# Fitting a helical minibinder to TreF

The site on TreF, a protein from Twortvirinae, posed a problem of mixed chemistry. Aliphatic and aromatic side chains lay among charged and hydrogen-bonding groups, so a binder had to cover greasy surface without stranding polar atoms away from water.

Target sequence, possibly a single domain: MYSNSVYKIPRYNVYHNPSKKIIKEDIDIRELVHLLFTMHEKNIIKVYPMDYGLSLLTIHVQELIKDVEAEGNIIISRTISSI

Starting minibinder, 78 residues: SEEEYEDLVDEQAEHVDFQIAIIERRGDKKLEKIKNKLENLRNDIKEAVKAGKFKKIYKKIEKVGKEVQKELEKLKNQ

Backbone model:
Amino acid sequence: MYSNSVYKIPRYNVYHNPSKKIIKEDIDIRELVHLLFTMHEKNIIKVYPMDYGLSLLTIHVQELIKDVEAEGNIIISRTISSI
Amino acid sequence: SEEEYEDLVDEQAEHVDFQIAIIERRGDKKLEKIKNKLENLRNDIKEAVKAGKFKKIYKKIEKVGKEVQKELEKLKNQ
């Protein structure tokens, strides 16, 4: 028996680094993925999100975020909402 | 314990949603069967979490993950 808010939903906030200017706030994982693809297409990030989803079944979005942030231009913060 | 599996399920649920999002962005019709398997799994995870059945659903996540991997390997070898 569990509370009605057990299922956890990650939300993401995306900022320029180091300025901290807002790119997107309070987006879900589908919106995050589409944003990262767009950023790659515009050469804002070098990391290619396609390499993370279908070549290794055990790769998590957290590894993609880590590699994006390591490039130094984008900050991605993650928060958890329950439903 | 069920508590140990809860964290593992949460990580895998995020990964399942990530995989669905990647497939949607690619728009590749060859991946539609895989996407459907993952969407069904996502629904099963939601129900299992509500029921507190973390160990049971984790084993299904592993099974579906292996099926998806085999399907991807078939597509690479066409």

All structures and all effects on binding were computed, not measured. Each mutant was compared with its parent, the best design up to that point.

## 1. Arg25Glu

Arg25Glu was predicted to enhance binding. On binder helix 1, arginine had lain against target His34 and Phe37 and formed a salt bridge with target Glu41. Glutamate gave up the bridge but kept both neighbours, hydrogen-bonded to the histidine and reached target Val33. That hydrogen bond may have been worth more than the ion pair. This mutant became the parent.

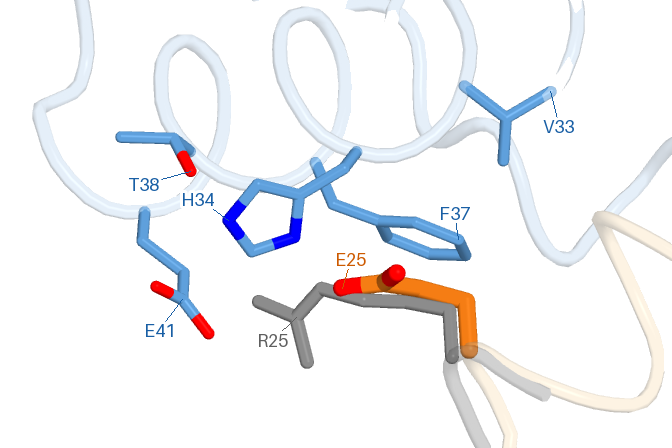
Arg25Glu, with the old side chain gray, the new one orange, and target residues including His34, Phe37 and Glu41 blue. These views use one predicted model apiece and draw its polar contacts as dashes; the discussion ignores those that don't recur across predictions.

## 2. Phe18Gln

Phe18Gln left the binder's predicted hold far looser. From the middle of helix 1, phenylalanine had nestled among target Ile29, Val33, Val61 and Leu64. The mutant could not be placed reliably, but a polar amide was presumably a poor replacement for a ring in such hydrophobic surroundings.

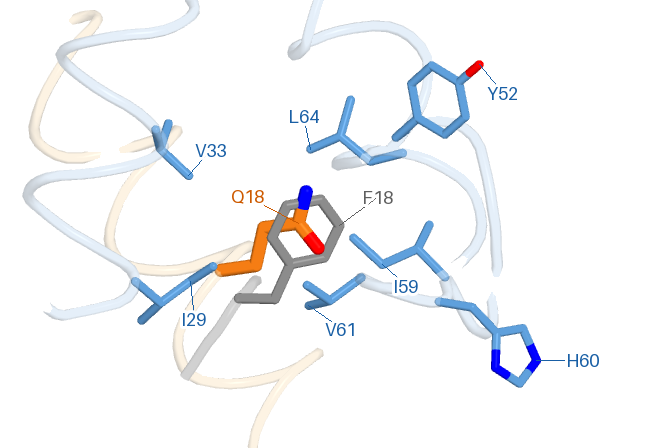
Phe18Gln among target Ile29, Val33, Val61 and Leu64.

## 3. Glu11Gln and Glu25Val

For Glu11Gln with Glu25Val, the computed verdict was a loss. On helix 1, position 11 lost a backbone hydrogen bond to target His60. Val25 added contact with target Met50 but could not hydrogen-bond to target His34. Either missing bond could have mattered.

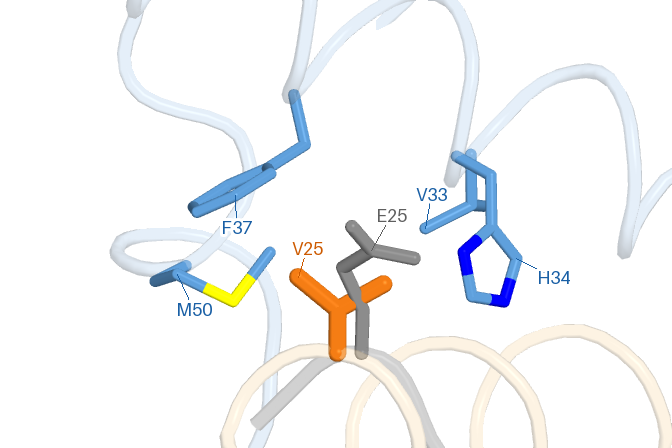
Glu25Val beside target Val33, His34, Phe37 and Met50.

## 4. Asp10Phe and Arg26Phe

What Asp10Phe and Arg26Phe did together was boost predicted binding. Phe10 gave up aspartate's salt bridge to target Lys8, while still touching that lysine and adding target Tyr7. At the far end of helix 1, arginine had touched target Met50 and Leu54 and bonded to the methionine's backbone; Phe26 instead met target Phe37, Met50, Gly53 and Leu56. Binder Gln19 also gained a hydrogen bond to the backbone of target Leu57.

Covering more nonpolar surface probably helped, though neither ring could be credited alone. Both were carried forward.

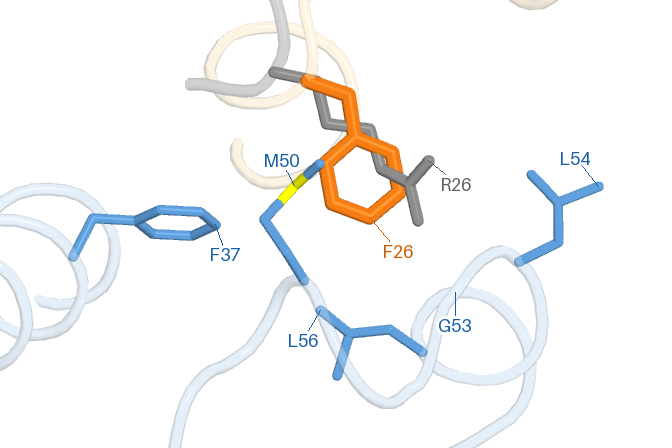
Arg26Phe with target Phe37, Met50, Gly53, Leu54 and Leu56.

## 5. Glu25Val and Val49Ser

Glu25Val with Val49Ser greatly weakened modelled binding. Val25 again forfeited the hydrogen bond to target His34. On helix 2, the small, polar Ser49 lost valine's contact with target Tyr7, which binder Phe10 also left. Disturbing both ends of the interface may explain the size of the drop.

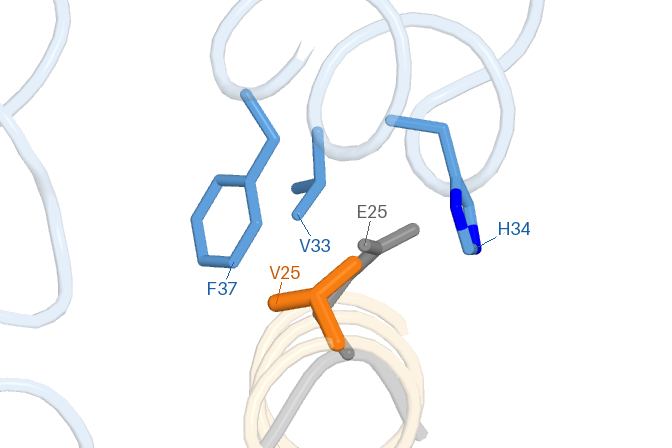
Glu25Val against target Val33, His34 and Phe37.

## 6. Phe10Leu and Phe54Tyr

The prediction for Phe10Leu with Phe54Tyr was reduced binding. Leu10 kept the ring's partners, target Tyr7 and Lys8. On helix 3, Phe54 had rested against target Ser5, whereas tyrosine only grazed target Val6. Binder His15 also lost target His60. These modest changes did not single out a cause.

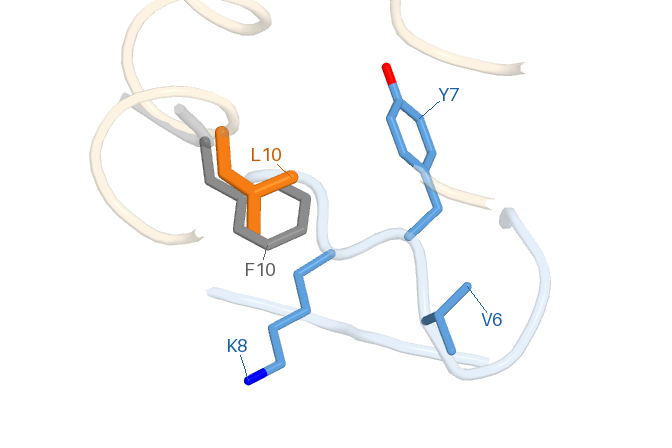
Phe10Leu near target Val6, Tyr7 and Lys8.

## 7. Ala21Asn

Ala21Asn left the expected grip much looser than the parent's. The alanine methyl on helix 1 had fitted against target Arg30 and Val33. No trustworthy arrangement emerged for the mutant, perhaps because asparagine was too large or too polar for that space.

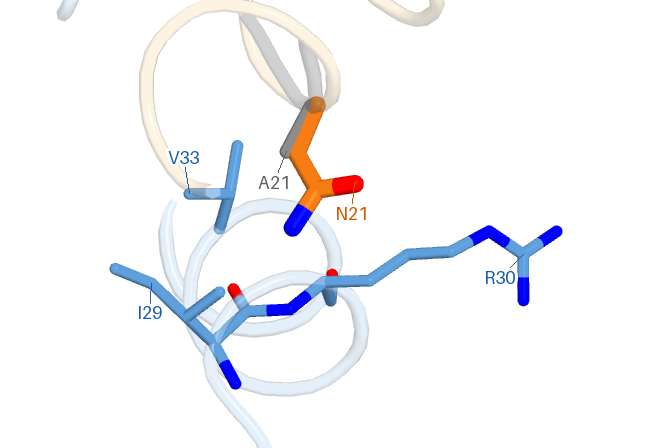
Ala21Asn, laid onto the parent's pose, with target Ile29, Arg30 and Val33.

## 8. Phe18His and Val49His

The verdict on Phe18His with Val49His was a large predicted loss. His18 retained target Ile29 and Val61 and added Tyr52, but lost target Val33, Leu56, His60 and Leu64, and the binder shifted. His49 kept target Tyr7 and gained contacts, including a hydrogen bond to the backbone of target Val6. Given the earlier glutamine result, the smaller, more polar ring at 18 was the likelier cause.

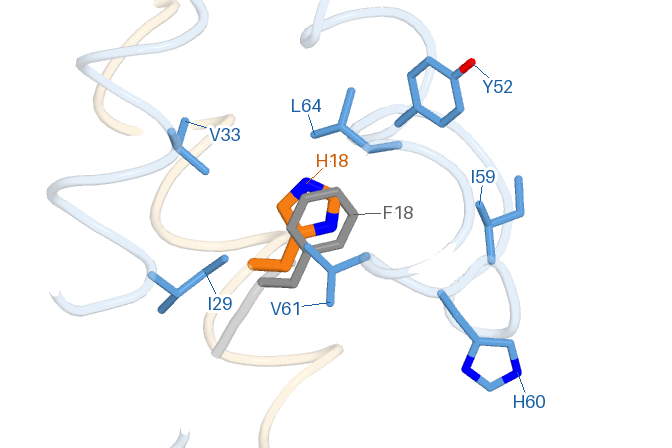
Phe18His among target Ile29, Val33, Tyr52, Val61 and Leu64.

## 9. Asn40Asp

What Asn40Asp did, essentially, was leave predicted binding as it was. Neither side chain on helix 2 made lasting contact with the target, which probably explains why the added charge mattered little. The parent was retained.

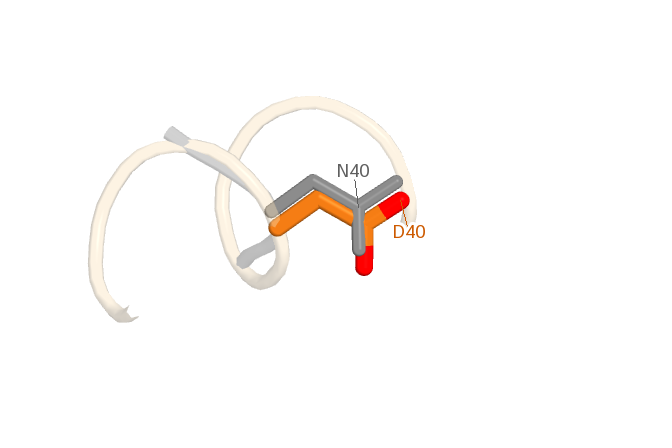
Asn40Asp, with no target residue close enough to be drawn.

## 10. Ile23Glu and Glu25Leu

Ile23Glu with Glu25Leu sharply weakened computed binding. On helix 1, the charged Glu23 lost isoleucine's contact with target Leu57. Leu25 added target Val33 and Met50 but lacked the hydrogen bond to target His34, and the binder moved. Extra nonpolar contact apparently could not repay these losses.

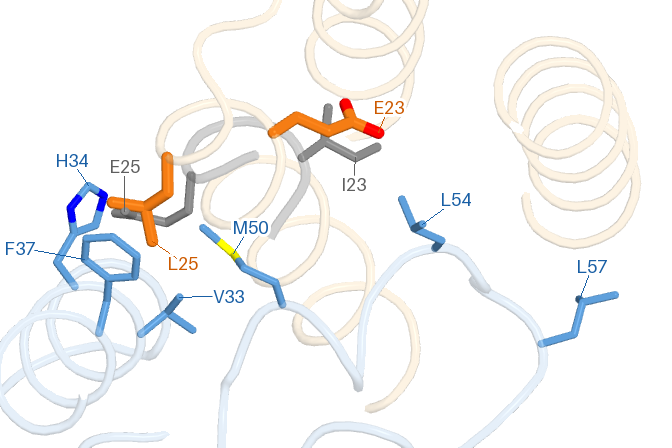
Glu25Leu and Ile23Glu with target His34, Phe37, Met50 and Leu57.

## 11. Phe26Thr

Phe26Thr was predicted to make little difference to binding. Of the ring's target partners, threonine kept only Met50. Meanwhile, binder Ile22 left target Leu56 and picked up target Phe37 and Pro49, possibly compensating. The ring therefore seemed dispensable in this parent, although Phe26 stayed.

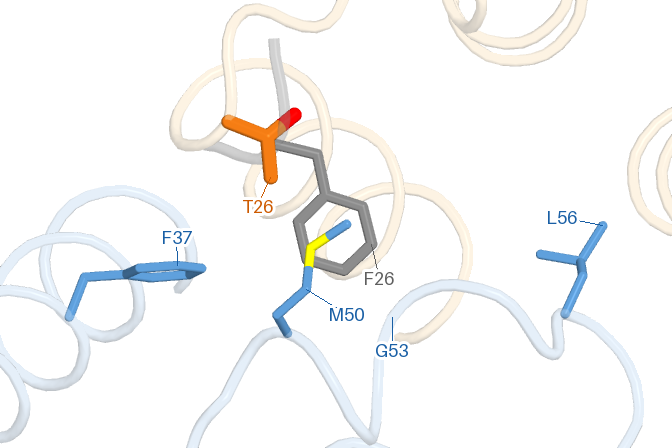
Phe26Thr beside target Phe37, Met50, Gly53 and Leu56.

## 12. Asp28Asn and Leu75Val

Asp28Asn with Leu75Val left the modelled hold tighter. In the loop after helix 1, aspartate had lacked a steady partner; asparagine lay against target Tyr52 and hydrogen-bonded to its backbone. Position 75, on helix 3, only brushed target Leu54 before and after. Binder Glu14 also regained a hydrogen bond to target Gln62.

A neutral amide, able to donate hydrogen bonds, plausibly suited the target loop better than a carboxylate, but the mutations were not tested separately. Both entered the new parent.

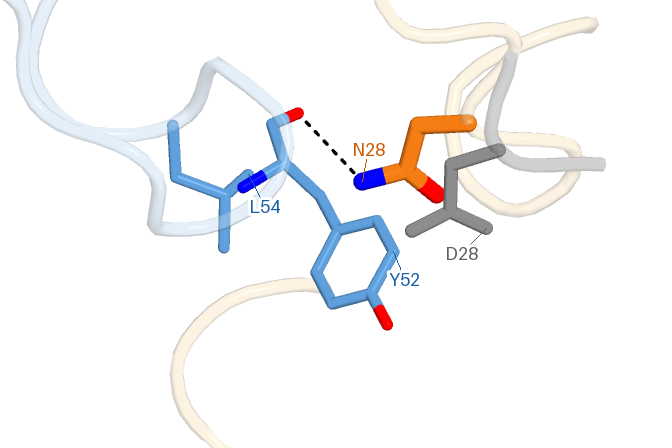
Asp28Asn near target Tyr52 and Leu54.

## 13. Phe26Leu and Ile45Lys

Phe26Leu with Ile45Lys came out as a large computed loss. In this parent, Phe26 had spanned target Phe37, Tyr48, Met50, Tyr52 and Gly53; leucine reached only Phe37 and Met50. On helix 2, Lys45 lost isoleucine's faint contact with target Tyr7. The ring may have become more important, or lysine may have disturbed the binder's own packing.

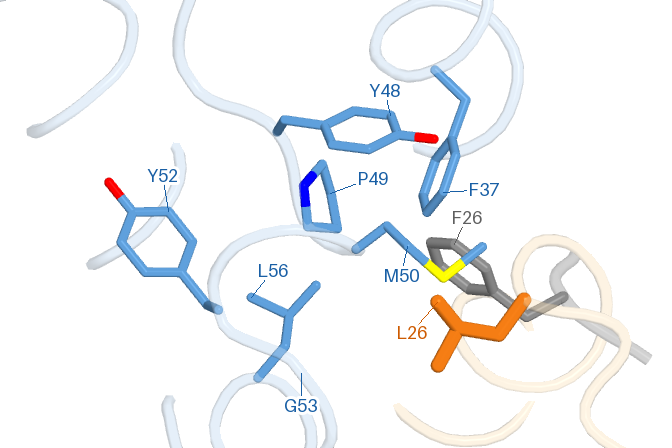
Phe26Leu with target Phe37, Tyr48, Met50, Tyr52 and Gly53.

## 14. Glu14Asp and Phe26Met

What Glu14Asp and Phe26Met did was greatly reduce expected binding. On helix 1, Glu14 had touched target Pro10 and Val61, hydrogen-bonded to target Tyr12 and Gln62, and paired with target Arg78. Aspartate, one methylene shorter, missed Val61 and Gln62. Met26 held only target Met50 and Gly53, and the binder shifted. Either mutation could have contributed.

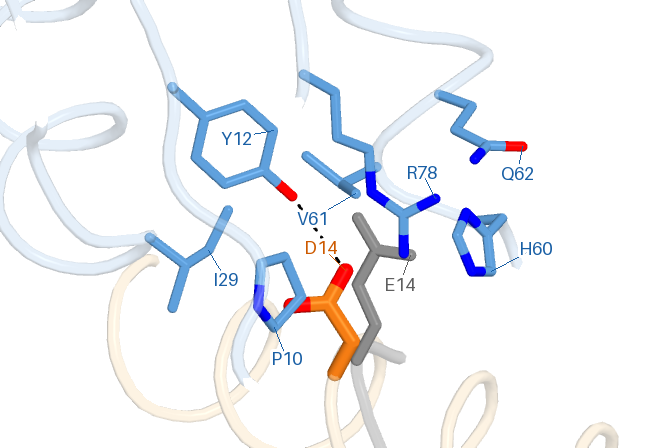
Glu14Asp among target Pro10, Tyr12, Val61, Gln62 and Arg78.

## 15. Glu6Gln and Phe18Ile

Glu6Gln with Phe18Ile severely weakened predicted binding. Early in helix 1, neutral Gln6 lost the salt bridge to target Lys8. Ile18 kept target Ile29, Val33 and Val61 but missed His60 and Leu64, and the binder changed position. Hydrophobicity without the ring's reach may have been insufficient, although the lost charge confounded that reading.

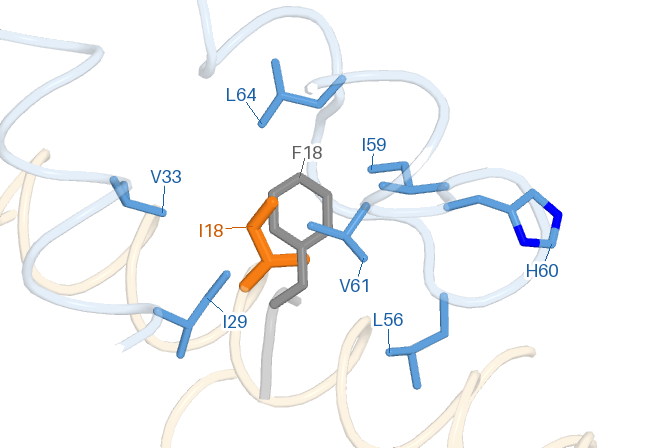
Phe18Ile among target Ile29, Val33, His60, Val61 and Leu64.

## 16. Glu14Asp and Ile23Leu

For Glu14Asp with Ile23Leu, the prediction was much reduced binding. Leu23 preserved the contact with target Leu57. Asp14 kept target Pro10 and the Arg78 salt bridge but lost target Tyr12, Val61 and Gln62, suggesting that position 14 needed length as well as charge.

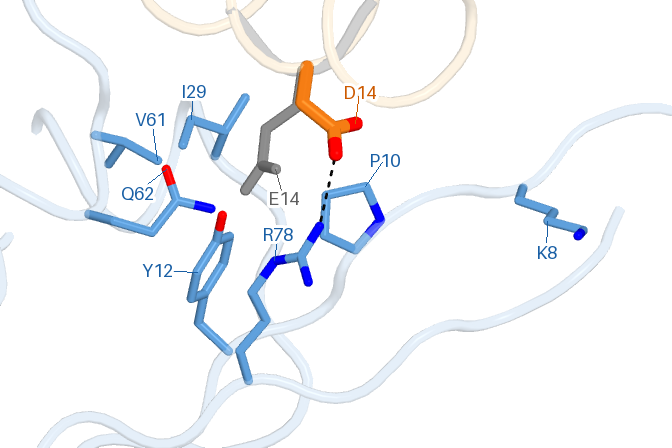
Glu14Asp with target Pro10, Tyr12, Val61, Gln62 and Arg78.

## 17. Glu14Gln and Leu31Tyr

Glu14Gln with Leu31Tyr left the computed hold far looser. Gln14 replaced the salt bridge to target Arg78 with a hydrogen bond and lost target Tyr12, Val61 and Gln62. In the binder's loop, Tyr31 kept target Leu54 but exchanged target Leu57 for Met50, and the binder shifted. Length without charge seemed inadequate at 14, though the bulkier tyrosine may have shared responsibility.

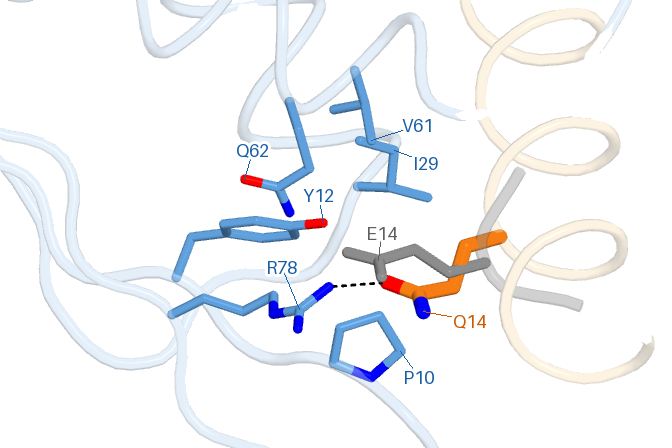
Glu14Gln beside target Pro10, Tyr12, Val61, Gln62 and Arg78.

## What TreF asked of a binder

The best design was mutant 12, carrying Asp10Phe, Arg25Glu, Arg26Phe, Asp28Asn and Leu75Val. It was predicted to bind far better than the start, and its interface was modelled with confidence.

Its sequence: SEEEYEDLVFEQAEHVDFQIAIIEEFGNKKLEKIKNKLENLRNDIKEAVKAGKFKKIYKKIEKVGKEVQKELEKVKNQ

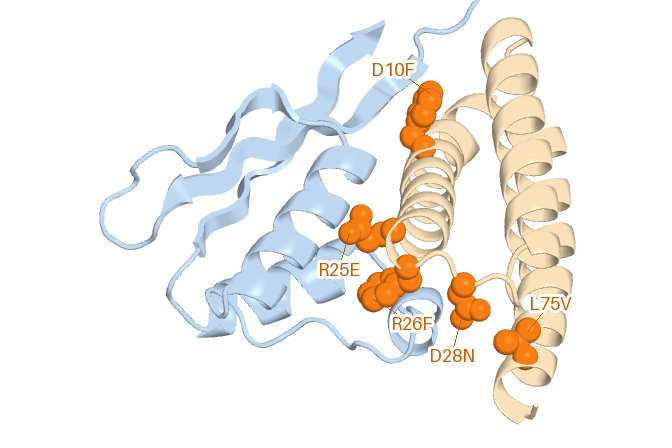
The final complex, with the target pale blue, the binder pale orange and side chains that differ from the start as orange spheres.

The predictions favored an interface carried by binder helix 1. At its centre, Phe18 supplied a large nonpolar ring for target Ile29, Val33, Val61 and Leu64, while Ala21 supplied a small side chain beside it. A single polar replacement at either position was very costly.

Flanking them, the predictions favored two glutamates. Glu25 hydrogen-bonded to target His34 and outperformed arginine. Glu14 had the charge for target Arg78 and the reach for target Gln62, although its evidence came only from double mutants.

Toward the edges, they favored phenylalanines at binder positions 10 and 26 and an amide at 28, all gained in paired mutations, with threonine an equal substitute at 26 in one parent. They also supported, less directly, keeping nonpolar binder residues at 23 and 31 against target Leu57, and at 49 against target Tyr7.

The changes to avoid, as predicted, were shrinking the ring at 18 or making it polar, adding polar bulk at 21, shortening or neutralizing Glu14, and trading the hydrogen bond of Glu25 for aliphatic contact.